# Helix-by-helix notes on a minibinder against phosphopantetheine adenylyltransferase

## The starting design and how it sits

The target is phosphopantetheine adenylyltransferase from unclassified Candidatus Epulonipiscium, an enzyme of coenzyme A biosynthesis; the chain shown may be one domain of it. Everything below, structures and outcomes alike, is computed from models, not measured, so every statement about binding is a prediction.

Target sequence: MKIAIYPGSFDPITIGHIDIIKRASKKVDKLIVALLYNTEKSKGFFSISQRLSMLNLATNELDNVIVTSSNGLLVDLMKTVGTNIIIKGVRNIKDFEYEKDMALINNNLDTNIETFFLFASPKYSFISSTFVRELLYFNKDIDNYVPSEIVSFIKKAR

The binder is a 90-residue minibinder.

Starting binder sequence: DEDEDEDEEVLEALLRKARRQIKFAADNPPLLILAVGQFVANIASRNRKVSEKLIKGLVEDIKKDFPGLSKENFEEIIKKIKKKFNDFRQ

Predicted structure:
């Protein structure tokens, strides 16, 4: 059984994230989408509960996707779920440089851990949670940048 | 008043997702515990009666969908979930 984990802060999940989730879910038996957060007071734009709601709504039709959250180390979560496979999305060179370093660190912590990179589809390469949060700050439309399933959730949460 | 139709629609969607995750995690108890735990965290800010009803429904589904779990393991999992729900809400 092949299990992979896709970690992130998802504040909020974007159409770029769901593209990666859909593509990765087709390559494994189970995909764990893991919301990682700090145990200190939440610093995010959306609460952990709100982010979990959006992740679950966005992945509702994906049978082999499990959403979870953790405030602990990624490697410990991986041992718990029984996987050595990390999935990450890469939009640009800055993403790659950062994620390569993180992959080397994780592999050094446990040599069985491998990180697989999926390149963002070109049409989503400019879309980030930061971009969506900026649009929300300026009261701009976000419908084209987030999964359609969460649009009304976001509009009510404001 | 407080329970608008849209809030109920979101809760129903979250419950459907939770049931799917439980069924999909049936062969991996650690994943099952994580899947149910995130659902508890997801609804913790909701009305207590609504949240308790949703958890009761999940307990019923787990009993029905996982007949191979020992009674002791099942009860321990459910007890941990209920305790975490109560602790989270305070």
């Amino acid at each position: 059984m092949k299990i992979a984990i896709y970690p992130g802060s998802f504040d909020p999940i974007t159409i770029g994230h769901i593209d990666i989730i859909k593509r990765a879910s087709k390559k494994v038996d189970k995909l764990i989408v893991a919301l990682l957060y700090n145990t200190e007071k939440s610093k995010g734009f959306f609460s952990i509960s709100q982010r979990l709601s959006m992740l679950n709504l966005a992945t509702n039709e994906l049978d082999n996707v499990i959403v979870t959250s953790s405030n602990g180390l990624l490697v410990d979560l991986m041992k718990t779920v029984g996987t050595n496979i990390i999935i990450k999305g890469v939009r640009n060179i800055k993403d790659f440089e950062y994620e390569k370093d993180m992959a080397l660190i994780n592999n050094n912590l446990d040599t069985n851990i491998e990180t697989f990179f999926l390149f963002a589809s070109p049409k989503y390469s400019f879309i980030s949670s930061t971009f969506v949060r900026e649009l929300l700050y300026f009261n701009k439309d976000i419908d084209n940048y987030v999964p359609s399933e969460i649009v009304s959730f976001i509009k009510k949460a404001r | 008043d407080e329970d608008e139709d849209e809030d109920e629609e979101v809760l129903e969607a979250l419950l459907r997702k939770a049931r799917r995750q439980i069924k999909f995690a049936a062969d991996n108890p650690p994943l099952l515990i994580l899947a149910v735990g995130q659902f508890v965290a997801n609804i913790a800010s909701r009305n207590r009666k609504v949240s308790e009803k949703l958890i009761k429904g999940l307990v019923e589904d787990i009993k029905k969908d996982f007949p191979g779990l020992s009674k002791e393991n099942f009860e321990e999992i459910i007890k941990k979930i209920k305790k975490k729900f109560n602790d989270f809400r305070q």

Two binder helices make the modelled interface. On helix 1, Glu6 packs against target Lys156, Val10 against Phe153 and Leu14 against Ser53. Further along, Lys17 hydrogen-bonds to Thr59 and to the backbone of Thr59 and Val65, Arg20 forms a salt bridge with Asp63, Gln21 bonds to the backbone of Val67, and Phe24 packs on Lys30 and Asn64. In the loop that follows, Asp27 pairs with Lys30. On helix 2, Leu31 rests on Ile32, Ile66 and Val81, Leu34 on Leu77, while Gln38 and Asn42 make polar contacts with Asn56, Ser49 and Ser53. This design is the first current lead.

## The hydrophobic face of both helices

The first mutant combines V10Y + L31F. Binder Val10 packs on target Phe153, and Leu31 covers Ile32, Ile66 and Val81. The pair comes out behind in the prediction, and the current lead stays. The model offers no trustworthy placement for the new side chains; one plausible reason is that both aromatic rings are bulkier than the residues they replace.

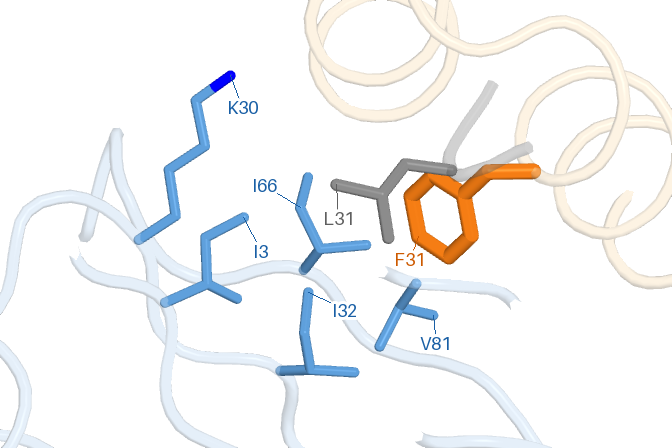
Close-up of L31F, with the old side chain in gray, the new one in orange and target residues Ile32, Ile66 and Val81 among those in blue. Each close-up shows one of several predicted models, with close polar atoms joined by dashes; some don't hold up in repeat predictions, and the text doesn't count them.

L31R changes the same helix 2 leucine alone. This mutant is predicted to destabilize the complex, so Leu31 is kept. Its pose is too uncertain to read contacts from, but a positive charge probably suits the greasy trio of Ile32, Ile66 and Val81 poorly.

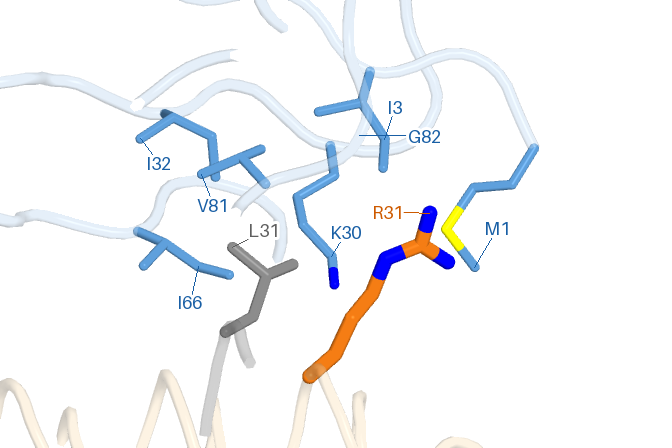
Close-up of L31R near target residues Ile32, Ile66 and Val81.

L14R moves to the middle of helix 1, where binder Leu14 packs on target Ser53. The swap gives a poorer predicted binder, and the lead is unchanged. No reliable contacts emerge for Arg14; the likely cost is exchanging a compact hydrophobic side chain for a long charged one.

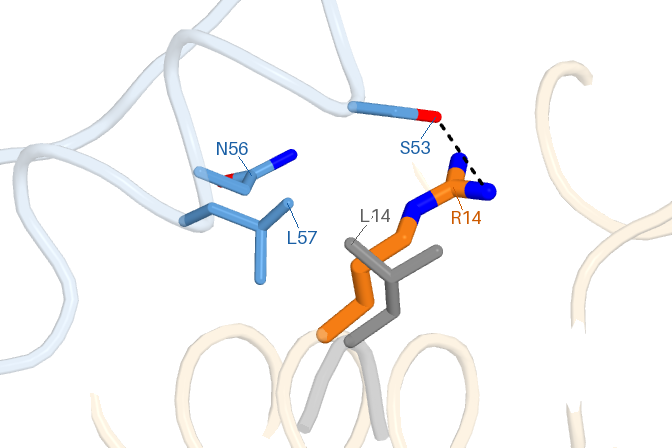
Close-up of L14R with target residues Ser53, Asn56 and Leu57.

## Position 21 and its surroundings

The next mutant joins K17Y + Q21H + L34H. Binder Lys17 packs on target Asn56 and Thr59 and holds its hydrogen bonds around Thr59 and Val65; Gln21 packs on Ile66 and bonds to the backbone of Val67; Leu34 packs on Leu77. Together the swaps underperform in silico and are dropped. The binding pose is not settled enough to show what replaces those contacts. Losing the long, charged lysine may contribute, but the three effects cannot be separated.

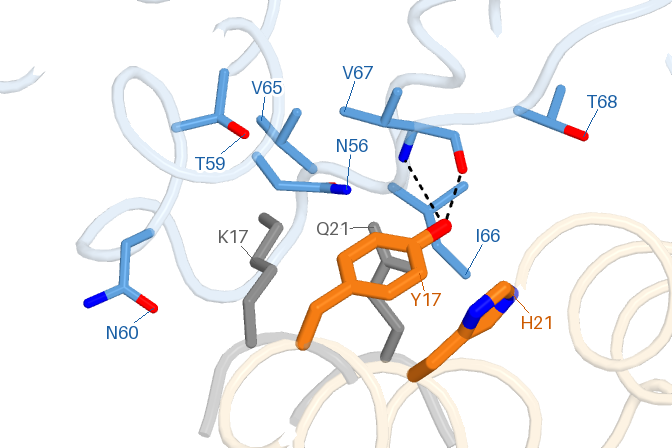
Close-up of K17Y and Q21H near target residues Asn56, Thr59, Val65 and Val67.

Q21F + A25D + L34Y alters two of those positions again and adds Ala25, which sits close to target Lys30 and Ile66 without much contact. This mutant also comes out behind, leaving the lead in place. Its new contacts remain unresolved. Phenylalanine cannot offer the side-chain hydrogen bond that Gln21 gives the Val67 backbone, which may be part of the loss.

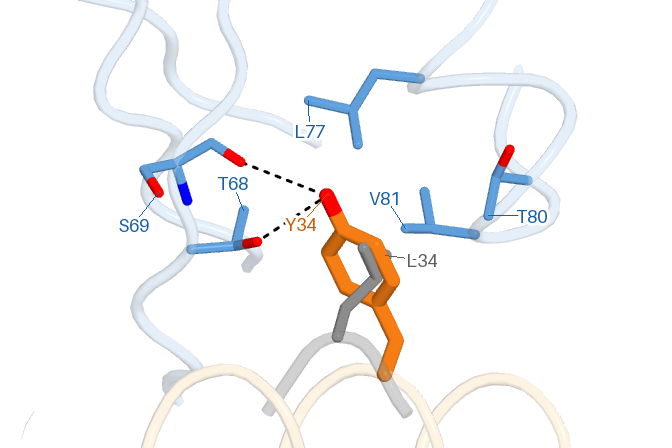
Close-up of L34Y with target residues Leu77, Thr80 and Val81.

E6D + Q21E + A41L spans both helices. Binder Glu6 packs on target Lys156, Gln21 has the contacts already described, and Ala41 lies near Ser49 and Leu52 with little contact. The combination is a poorer predicted binder and is not carried forward. The model does not place it with confidence; a negative charge at position 21, where a neutral polar group sat, is one possible cause among three swaps.

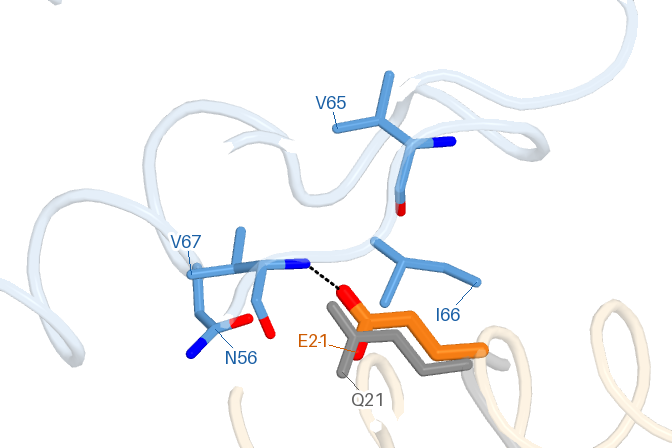
Close-up of Q21E near target residues Asn56, Ile66 and Val67.

## Helix 2 and the Phe24 edge

Q38N + A41Q + N42S rewrites a stretch of helix 2. Binder Gln38 bonds to target Asn56 and packs on Thr68; Ala41 makes only slight contact; Asn42 packs on Leu52 and bonds to Ser49 through its own backbone and to Ser53 through its side chain. This mutant outperforms the lead in silico and becomes the current lead. Asn38 keeps the Asn56 bond and adds one to the Val67 backbone. Gln41 now packs on Leu52 and bonds to Ser69, while Ser42 reaches Ser49 and Ser53 through its backbone. The added polar contacts at 38 and 41 may explain the gain, though no single swap can claim it.

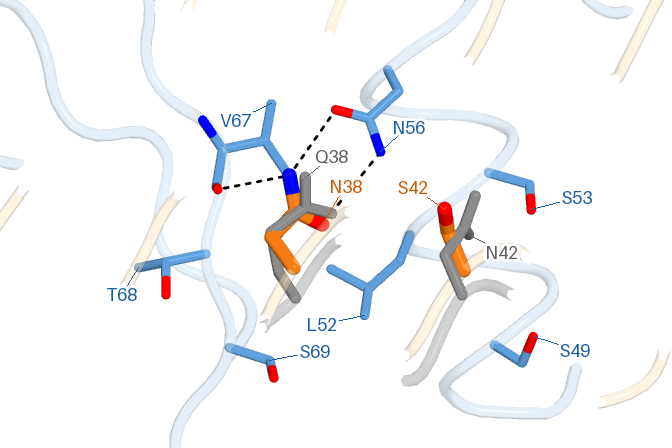
Close-up of N42S and Q38N with target residues Ser49, Ser53, Asn56 and Val67.

L14V + R16D + F24K returns to helix 1. In the new lead, binder Leu14 packs on target Ser53, Asn56 and Leu57, Arg16 grazes Asn60, and Phe24 packs on Asp63 while its backbone bonds to Lys30. The trio is predicted to destabilize the complex by a wide margin, and the lead holds. No dependable pose results. Placing Lys24 beside the positively charged Lys30 could be unfavorable, but the other swaps may matter as much.

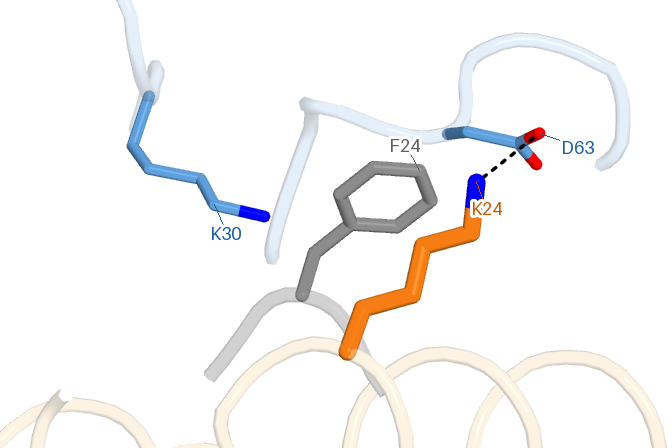
Close-up of F24K with target residues Lys30 and Asp63.

N38Y tests one of the newly acquired residues alone. Binder Asn38 bonds to target Asn56 and to the backbone of Val67, and packs on Val67. The mutant falls far behind in the prediction, so Asn38 stays. Where Tyr38 would sit is unclear; its large ring probably does not fit where a small amide does.

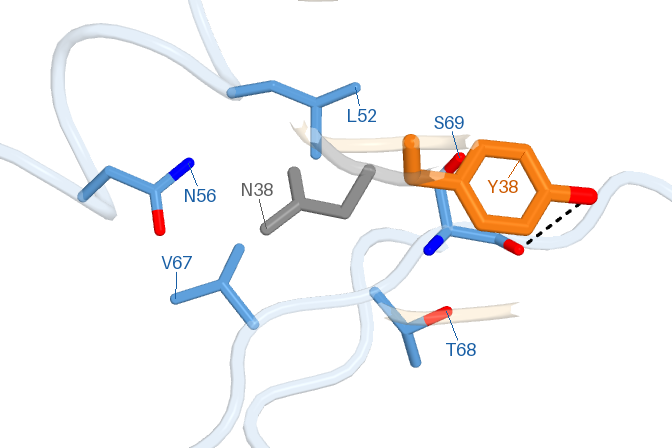
Close-up of N38Y near target residues Asn56, Val67 and Thr68.

## Position 17 on helix 1

K17L + D27M removes a charge from each of two sites. Binder Lys17 packs on target Asn56, Thr59 and Asn60 and bonds to Thr59 and to the backbone of Thr59, Leu62 and Val65; Asp27 forms a salt bridge with Lys30. The pair is a far poorer predicted binder and is rejected. Its contacts cannot be read reliably, but neither leucine nor methionine can replace the charged interactions, a likely reason for the drop.

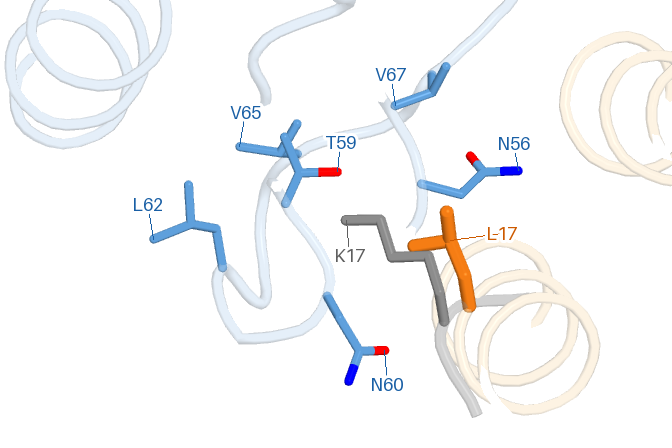
Close-up of K17L with target residues Asn56, Thr59, Leu62 and Val65.

K17R keeps the positive charge at that same site, starting from the lysine contacts just listed. This single swap is predicted to stabilize the complex, and it joins the current lead. Arg17 bonds to Thr59 and to the backbone of Asn56, Thr59 and Val65, giving up the Leu62 bond. Nearby, binder Arg20 gains a bond to Asn60 and Gln21 one to Asn56. Arginine's larger polar group probably helps in a spot this rich in hydrogen-bonding partners.

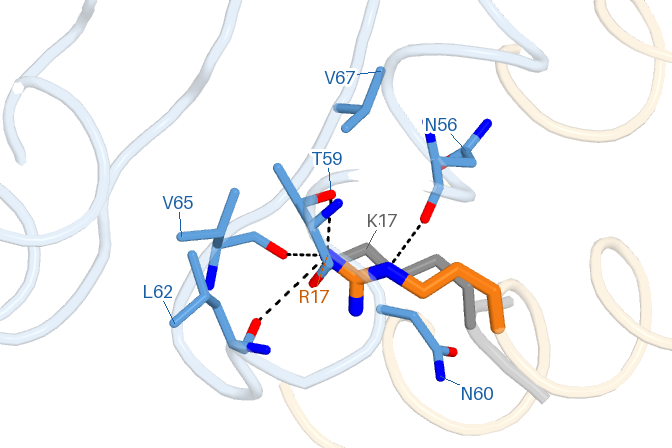
Close-up of K17R with target residues Asn56, Thr59, Leu62 and Val65.

## The chain ends and Leu31

D3E sits near the start of helix 1, where binder Asp3 has no steady target contact. The prediction is essentially unchanged, and the current lead remains. Glu3 finds no steady partner either, and the charge is the same, which fits a neutral result.

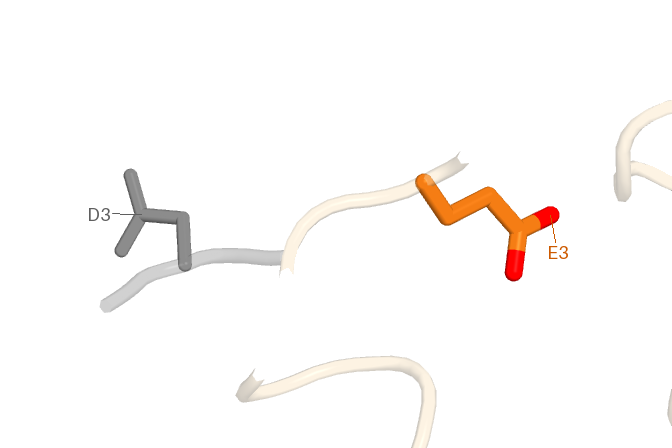
Close-up of D3E with the old binder laid onto the new pose, and no target residue close enough to be drawn.

E6Q + L31M pairs a helix 1 swap with one on helix 2. In this lead, binder Glu6 touches target Lys156 only lightly, and Leu31 packs on Ile32, Ile66 and Val81. The mutant comes out behind, and both original residues stay. Gln6 still makes only light contact; Met31 shifts toward Ile3 and Lys30 and leaves Val81, and binder Pro30 loses its packing on Thr80. Poorer hydrophobic cover around Val81 may be the cause, though losing the charge at position 6 could also count.

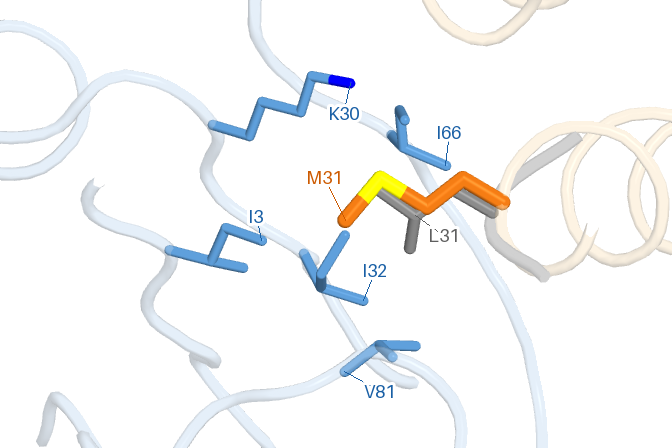
Close-up of L31M with target residues Ile3, Lys30, Ile66 and Val81.

E8L + R89A changes two binder residues, one on helix 1 and one in the final loop, that make no steady contact with the target. The double mutant is a better predicted binder and becomes the current lead. Neither new residue touches the target, and Ser42 even loses its backbone bond to Ser49. The contacts do not explain this gain.

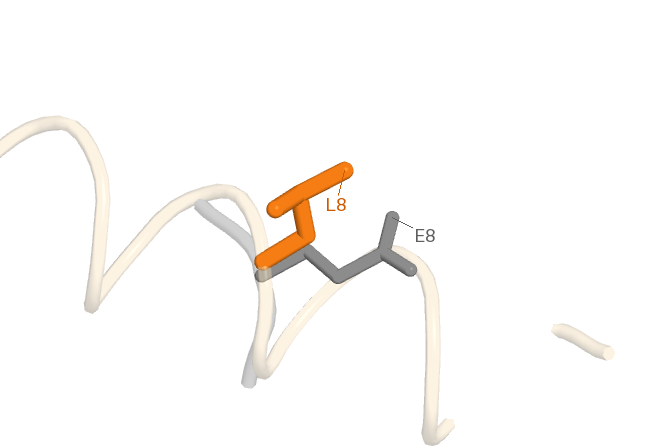
Close-up of E8L, with no target residue close enough to be drawn.

## The loop after helix 2, and position 21 again

S45P falls in the loop after helix 2, where binder Ser45 only brushes target Ser49. The swap comes out ahead in the prediction and is carried forward. Pro45 now packs on Ser49; the larger nonpolar surface is a reasonable, if modest, explanation.

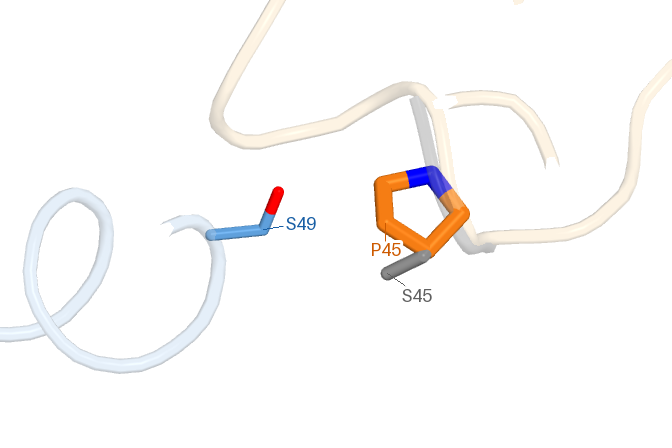
Close-up of S45P with target residue Ser49.

A13V + R46F adds bulk at two lightly touching sites: binder Ala13 is near target Leu57, and Arg46 near Ser53 and Phe153. Together they underperform in silico, so the lead stands. Val13 does pack on Leu57 and Phe46 on Phe153, but Val10 loses its own packing on Phe153 and Glu6 its packing on Lys156. The new hydrophobic contacts may simply come at the expense of old ones.

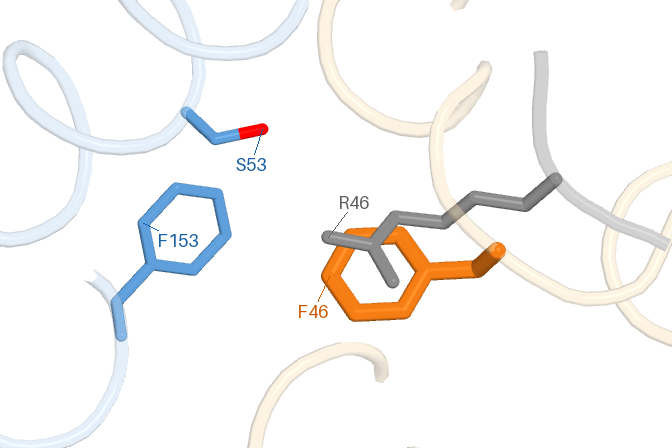
Close-up of R46F with target residues Ser53 and Phe153.

Q21V isolates the helix 1 glutamine, which bonds to target Asn56 and to the backbone of Val67. The mutant is predicted to destabilize the complex strongly, and Gln21 is retained. Val21 packs on Ile66 but cannot form side-chain hydrogen bonds, and binder Asn38 also loses its bond to Asn56. That lost polar network is the likely reason.

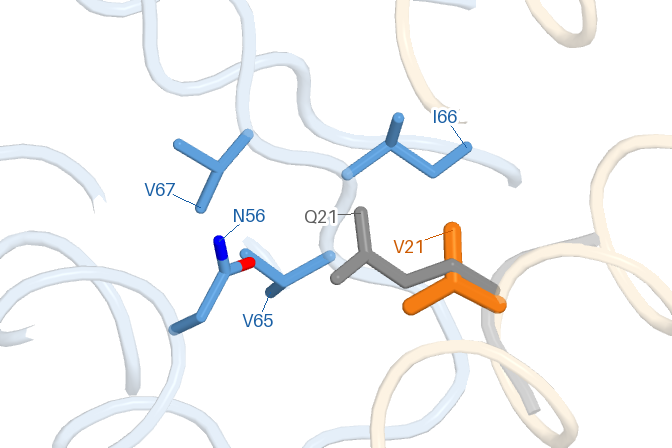
Close-up of Q21V with target residues Asn56, Ile66 and Val67.

## What this target wants from a binder

The overall best is the lead carrying S45P, which also holds Q38N, A41Q, N42S, K17R, E8L and R89A. It is predicted to be far better than the starting design.

Final binder sequence: DEDEDEDLEVLEALLRRARRQIKFAADNPPLLILAVGNFVQSIAPRNRKVSEKLIKGLVEDIKKDFPGLSKENFEEIIKKIKKKFNDFAQ

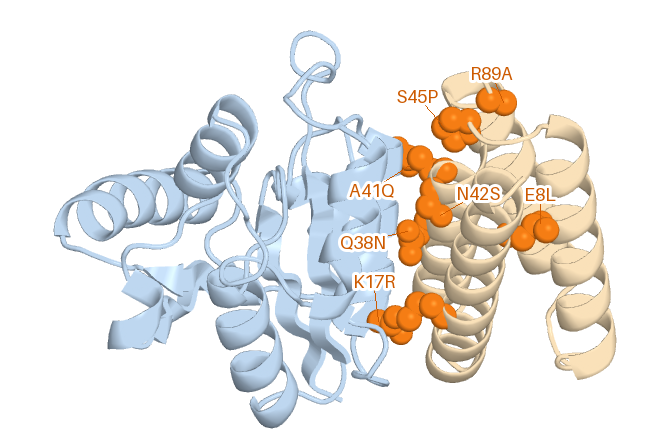
The whole final complex, with the target in pale blue, the binder in pale orange and the side chains that differ from the start shown as orange spheres.

The predictions favor a polar center flanked by hydrophobic contacts. At binder position 17, a long, positively charged side chain serves the Asn56, Thr59 and Val65 region, with arginine preferred to lysine; tyrosine and leucine fall behind, though only in combinations. Position 21 favors glutamine: valine alone is strongly disfavored, and mutants containing histidine, phenylalanine or glutamate also lose ground. Position 38 suits a compact asparagine and not tyrosine, and Gln41 arrives in the same favorable combination.

Around this center, leucine is the best residue tried at positions 14 and 31. Arginine alone is unfavorable at both, while the evidence against valine at 14, and phenylalanine or methionine at 31, comes from combinations. Pro45 is a useful small addition beside Ser49. Keeping Phe24 near Lys30 and Asp63, and Asp27 paired with Lys30, also looks prudent, though neither has been tested alone.

The main things to avoid are charge on the Ile32, Ile66 and Val81 surface, loss of hydrogen bonding near Asn56 and Val67, and extra bulk that may disturb the packing on Phe153. The gain from E8L + R89A is a reminder that some predicted improvements have no visible cause at the interface.